# Antibody Fv variants against a Streptomyces helix-turn-helix regulator

The binder covers a largely helical surface of a Streptomyces helix-turn-helix transcriptional regulator, where charged and polar side chains lie beside a nonpolar patch that extends into a loop. All structures and binding outcomes here are predictions, with no affinity measurements behind them.

Target sequence: MEPQRNQDPARVRRKRIEAGLTQIALAAQAGLSTAHMSCIERGERGASPKVLDRLATALDCEIADLMPPLAVPVSGSAA

Starting antibody Fv: VH: QITLKESGPTLVKPTQTLTLTCTVSGFSLADDDVHWIRQPPGKALEWLGVIYRADLKRYNAAFMSRLTITKDNSKNQVVLTMNNMDPVDTATYYCARDYGDTYALEYWGQGTLVTVSS VL: DIQMTQSPSSLSASVGDRVTITCKASQDIYQWLAWYQQKPGKAPKLLIYDASTRHTGVPDRFSGSGYGTDFTFTISSLQPEDIATYFCQQVLYRPFTFGQGTKLEIK

Residues are numbered sequentially along each chain, not by an antibody scheme. Each design is made from, and compared with, the template, meaning the best design so far.

## 1. Light-chain tyrosine 93 to glycine

Replacing light-chain tyrosine 93 with glycine is predicted to strengthen binding. In CDR-L3, the tyrosine rests against target Ile63, Ala64 and Met67, whereas glycine makes no lasting contact. Light-chain Asp28 and Tyr30 now reach target Leu70, and heavy-chain Arg58 leaves target Thr57 and pairs with Glu62. These adjustments may outweigh the lost packing. Gly93 enters the template.

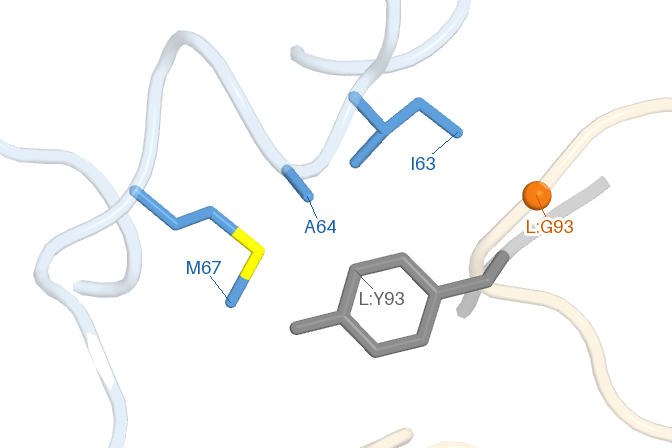
Light-chain tyrosine 93 (gray) to glycine (orange), with target Ile63, Ala64 and Met67 in blue. These views use one predicted model apiece and draw its polar contacts as dashes; only those that persist from model to model count as bonds in the text.

## 2. Heavy-chain aspartate 55 to glycine

Computed binding goes up on changing heavy-chain aspartate 55 to glycine. Neither residue steadily touches the target, so contacts do not explain the gain, although glycine may let CDR-H2 bend more easily. The replacement is kept.

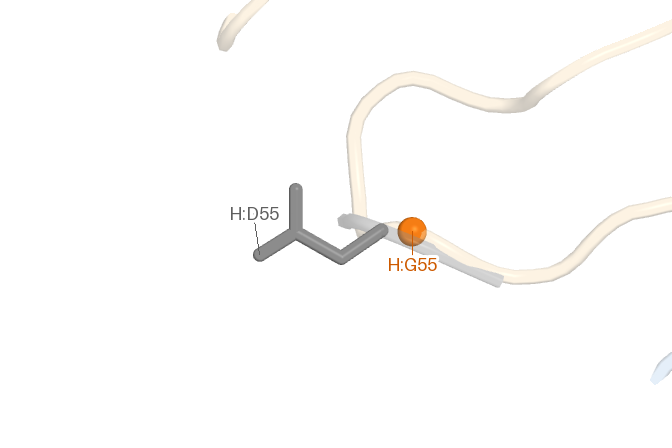
Heavy-chain aspartate 55 to glycine, with no target residue near enough to show.

## 3. Heavy-chain tyrosine 52 to histidine and light-chain arginine 94 to methionine

With heavy-chain His52 and light-chain Met94 together, predicted affinity decreases sharply. In the template, Tyr52 hydrogen-bonds to target Asp53 and Thr57, while Arg94 forms salt bridges with target Asp53 and Glu62. The variant cannot be placed reliably. Histidine's shorter reach and methionine's lack of charge could each contribute, and neither is retained.

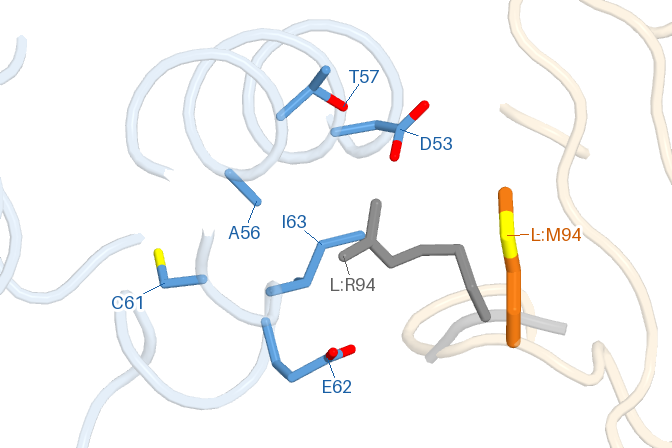
Light-chain arginine 94 to methionine, near target Asp53, Thr57, Cys61 and Glu62.

## 4. Light-chain leucine 92 to phenylalanine

Phenylalanine in place of light-chain leucine 92 ranks higher. Leucine touches only target Met67, while the ring also covers Ala64. A broader nonpolar side chain probably suits this patch, even though light-chain Arg94 loses contact with target Ile63. Phe92 is carried forward.

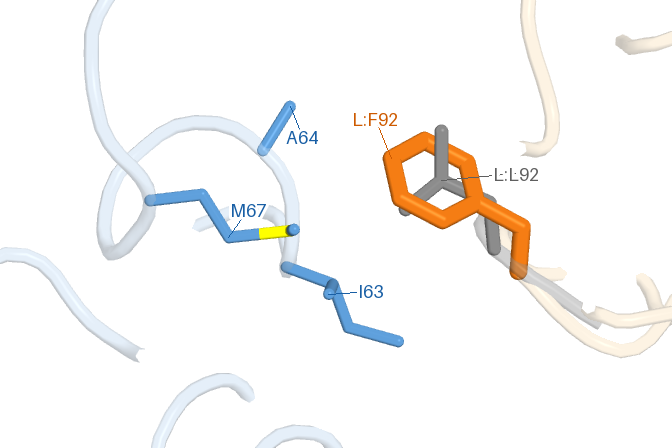
Light-chain leucine 92 to phenylalanine, beside target Ile63, Ala64 and Met67.

## 5. Heavy-chain alanine 54 to valine

Changing heavy-chain alanine 54 to valine is expected to hurt binding considerably. Both residues merely graze target Ala28, Gln29 and Gly31, which leaves the loss unexplained locally. Heavy-chain Arg58 switches its salt bridge from target Glu62 to Asp60, so the extra bulk may disturb CDR-H2. Alanine stays.

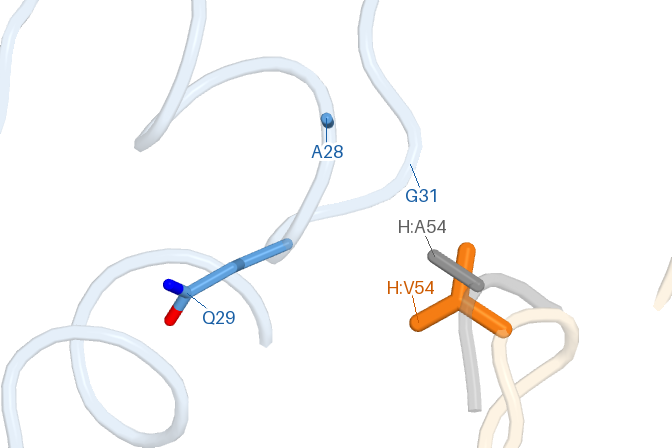
Heavy-chain alanine 54 to valine, with target Ala28, Gln29 and Gly31.

## 6. Heavy-chain tyrosine 52 to glutamate

Computed binding goes down steeply when heavy-chain tyrosine 52 becomes glutamate. The tyrosine lies across target Asp53, Arg54 and Thr57. Glutamate forms a salt bridge with target Arg54 but brings negative charge close to Asp53, and the binder shifts. Repulsion and lost ring packing probably outweigh the new pairing. The template is unchanged.

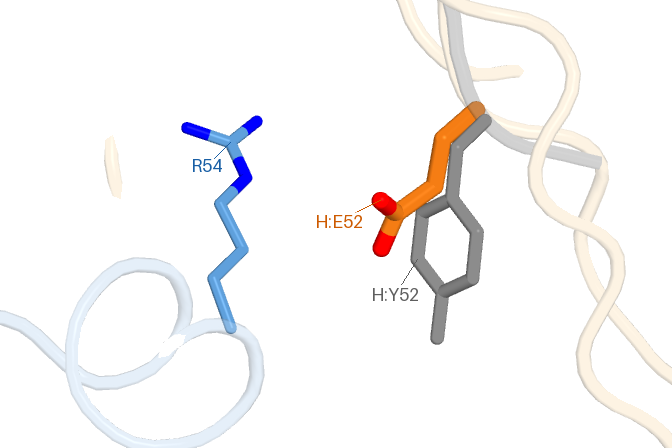
Heavy-chain tyrosine 52 to glutamate near target Arg54, with the old binder overlaid on the new pose.

## 7. Heavy-chain tyrosine 52 to lysine

Lysine in place of heavy-chain tyrosine 52 is predicted to weaken binding greatly. No dependable complex emerges. With either charge faring poorly, the site seems to need tyrosine's flat ring and its hydrogen bonds to target Asp53 and Thr57. Tyr52 remains.

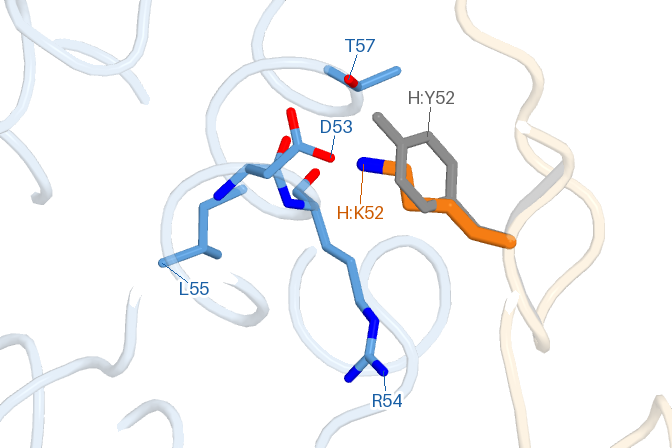
Heavy-chain tyrosine 52 to lysine, overlaid on the earlier pose, with target Asp53, Arg54 and Thr57.

## 8. Light-chain tryptophan 32 to phenylalanine

The design changing light-chain tryptophan 32 to phenylalanine ranks far lower. This CDR-L1 tryptophan spans target Pro49, Leu52 and Ile63. Phenylalanine keeps Pro49 and meets target Asn6 but loses the other two, suggesting that one ring is too small for this hydrophobic surface. Tryptophan is retained.

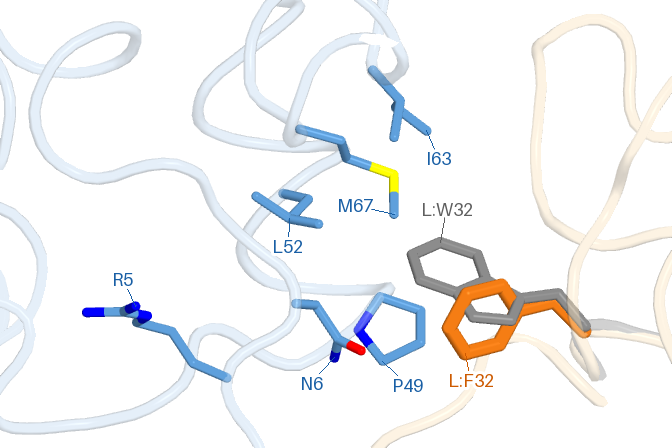
Light-chain tryptophan 32 to phenylalanine, among target Asn6, Pro49, Leu52 and Ile63.

## 9. Heavy-chain alanine 54 to histidine and light-chain phenylalanine 96 to arginine

When heavy-chain His54 is combined with light-chain Arg96, predicted affinity decreases greatly. The original residues hardly reach the target. Histidine hydrogen-bonds to the backbone of target Gln29, and arginine forms a salt bridge with target Asp53, but heavy-chain Arg53 and Leu56 each lose a packing contact. Crowding may offset the new bonds, though the two effects cannot be separated. Both replacements are dropped.

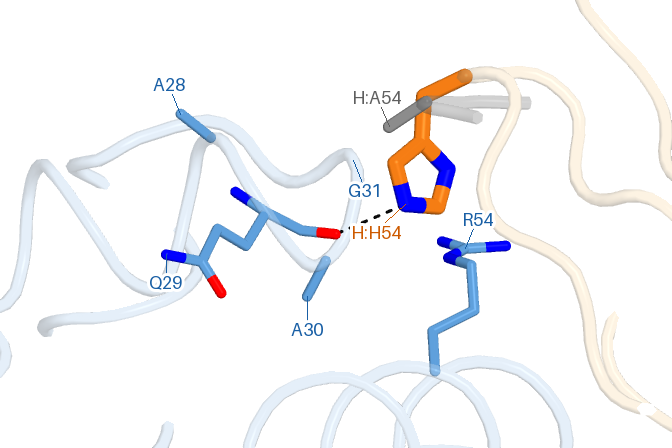
Heavy-chain alanine 54 to histidine, with target Gln29, Ala30, Gly31 and Arg54.

## 10. Light-chain arginine 94 to proline

Replacing light-chain arginine 94 with proline is expected to hurt binding severely. Arginine bridges target Asp53 and Glu62 and hydrogen-bonds to Thr57 and the Cys61 backbone. Proline only leans on Asp53, and heavy-chain Tyr52 also loses its bond to target Thr57. This acidic region appears to favor a long, positive side chain, and Arg94 stays.

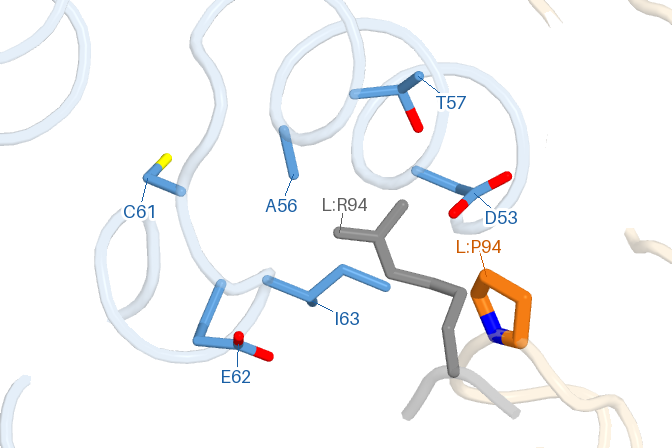
Light-chain arginine 94 to proline, facing target Asp53, Thr57, Cys61 and Glu62.

## 11. Heavy-chain tyrosine 52 to alanine

Computed binding goes down sharply on changing heavy-chain tyrosine 52 to alanine. The binder's placement becomes uncertain. A methyl group presumably cannot replace the contacts with target Asp53, Arg54 and Thr57, so added charge is unlikely to be the only problem at this position. The template stands.

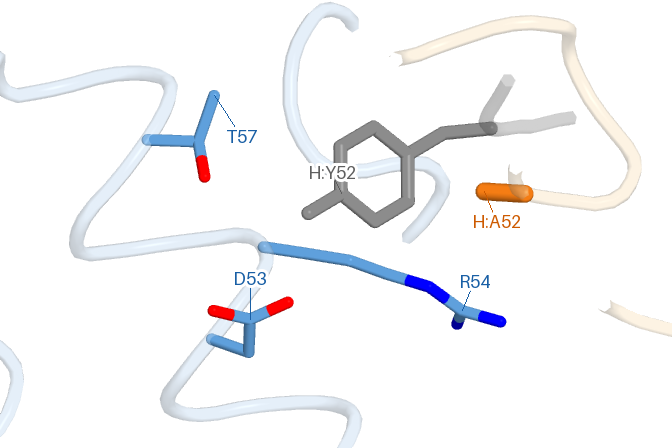
Heavy-chain tyrosine 52 to alanine, with target Asp53, Arg54 and Thr57.

## 12. Heavy-chain arginine 53 to lysine

Changing heavy-chain arginine 53 to lysine leaves predicted affinity about the same. Both hydrogen-bond to the backbone of target Gly31 and lie against target Arg54 despite sharing its charge, so they appear interchangeable. The template keeps arginine.

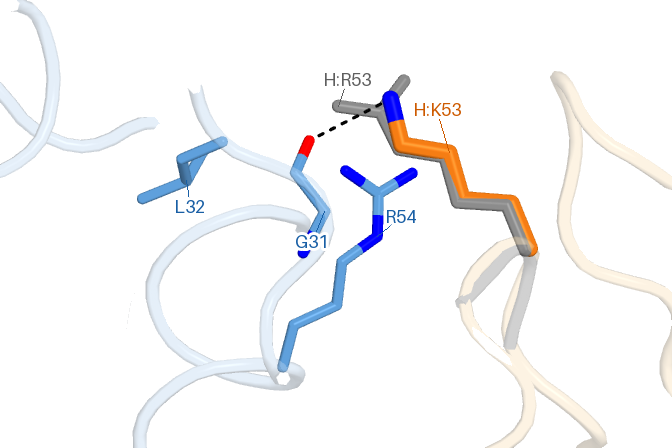
Heavy-chain arginine 53 to lysine, beside target Gly31, Leu32 and Arg54.

## 13. Light-chain phenylalanine 96 to asparagine

Asparagine in place of light-chain phenylalanine 96 ranks lower. The ring just brushes target Asp53, while asparagine holds no contact, and light-chain Arg94 loses its hydrogen bond to target Thr57. Phenylalanine may help position its CDR-L3 neighbors, and it is retained.

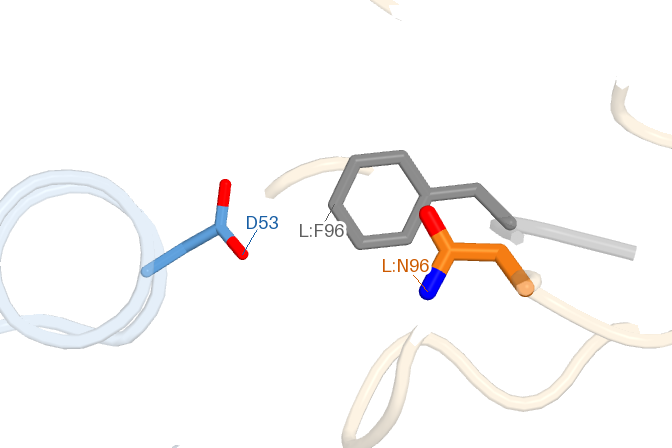
Light-chain phenylalanine 96 to asparagine, near target Asp53.

## 14. Heavy-chain glycine 100 to glutamine

Computed binding is essentially unchanged when heavy-chain glycine 100 becomes glutamine. Both use their backbone to hydrogen-bond to target Lys50, which probably makes this CDR-H3 side chain unimportant. Glycine stays.

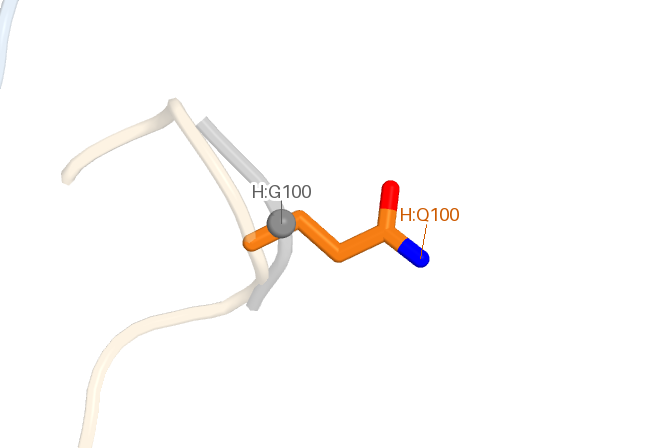
Heavy-chain glycine 100 to glutamine, with no target residue close enough to draw.

## 15. Heavy-chain tyrosine 103 to phenylalanine

Changing heavy-chain tyrosine 103 to phenylalanine is predicted to weaken binding substantially. The tyrosine sits against target Lys50 and Asp53 and hydrogen-bonds to the latter, whereas the variant yields no trustworthy arrangement. A wholly nonpolar ring may be poorly tolerated beside these charges. It is not adopted.

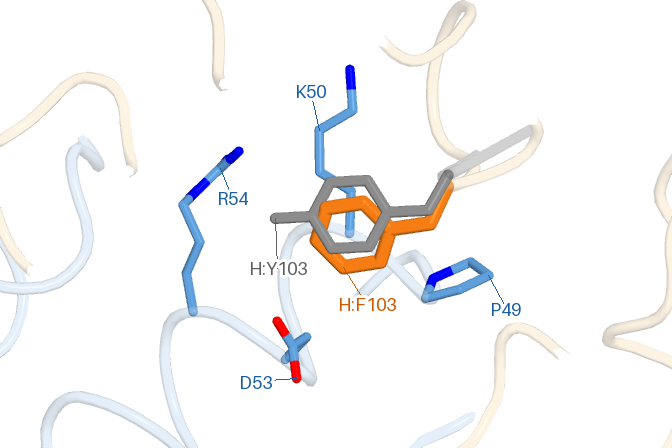
Heavy-chain tyrosine 103 to phenylalanine, with target Pro49, Lys50, Asp53 and Arg54.

## 16. Heavy-chain tyrosine 103 to asparagine and alanine 104 to serine

With heavy-chain Asn103 and Ser104 together, predicted affinity increases. Asparagine touches target Asp53 without tyrosine's hydrogen bond, so that bond is not indispensable. Neither residue at heavy-chain position 104 makes steady contact, while light-chain Asp28 and Tyr30 regain target Leu70. A small polar residue may suit the charged surroundings, but neither replacement can be credited alone. Both are kept.

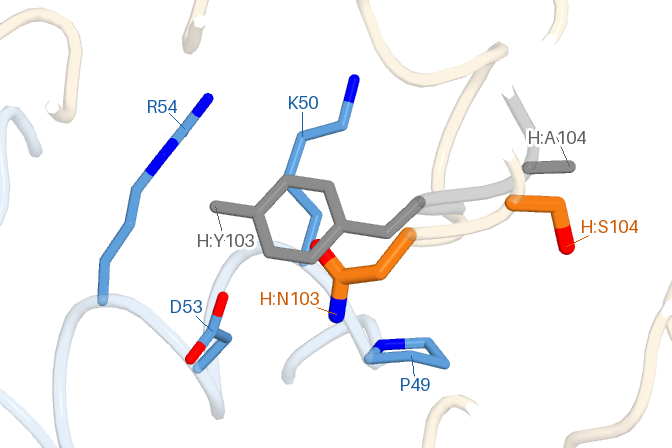
Heavy-chain tyrosine 103 to asparagine and alanine 104 to serine, near target Lys50 and Asp53.

## What the predictions favor

Design 16 is the best overall and ranks far higher than the start, with a confidently modelled interface. It carries heavy-chain Gly55, Asn103 and Ser104, and light-chain Phe92 and Gly93.

Final sequence: VH: QITLKESGPTLVKPTQTLTLTCTVSGFSLADDDVHWIRQPPGKALEWLGVIYRAGLKRYNAAFMSRLTITKDNSKNQVVLTMNNMDPVDTATYYCARDYGDTNSLEYWGQGTLVTVSS VL: DIQMTQSPSSLSASVGDRVTITCKASQDIYQWLAWYQQKPGKAPKLLIYDASTRHTGVPDRFSGSGYGTDFTFTISSLQPEDIATYFCQQVFGRPFTFGQGTKLEIK

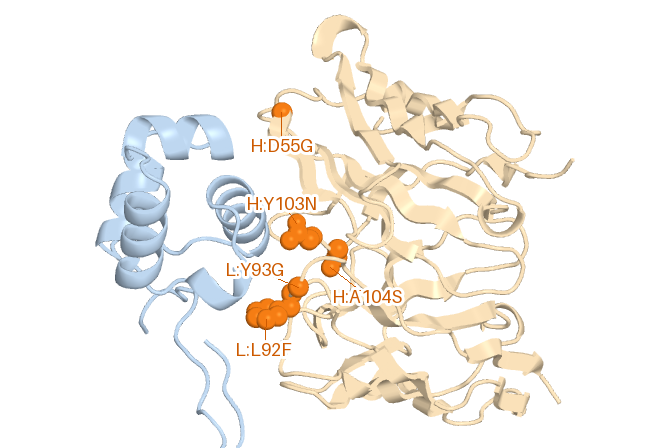
The final complex, with the target pale blue, the binder pale orange and side chains that differ from the start as orange spheres.

The predictions favor an interface centered on target Asp53 and Thr57, held by a hydrogen-bonding aromatic ring at heavy-chain Tyr52 and a long, positive side chain at light-chain Arg94. Heavy-chain Asp33 and Asp98 pair with target Arg54 and Lys50, respectively, though neither is varied here. The nonpolar patch prefers large aromatics, with light-chain Trp32 over target Pro49, Leu52 and Ile63, and light-chain Phe92 over target Ala64 and Met67.

Around this core, the predictions favor glycine at heavy-chain 55 and light-chain 93, alanine at heavy-chain 54, phenylalanine at light-chain 96, and the heavy-chain Asn103–Ser104 pair. They argue against replacing heavy-chain Tyr52 or light-chain Arg94, shrinking light-chain Trp32, enlarging heavy-chain Ala54, or placing phenylalanine at heavy-chain 103.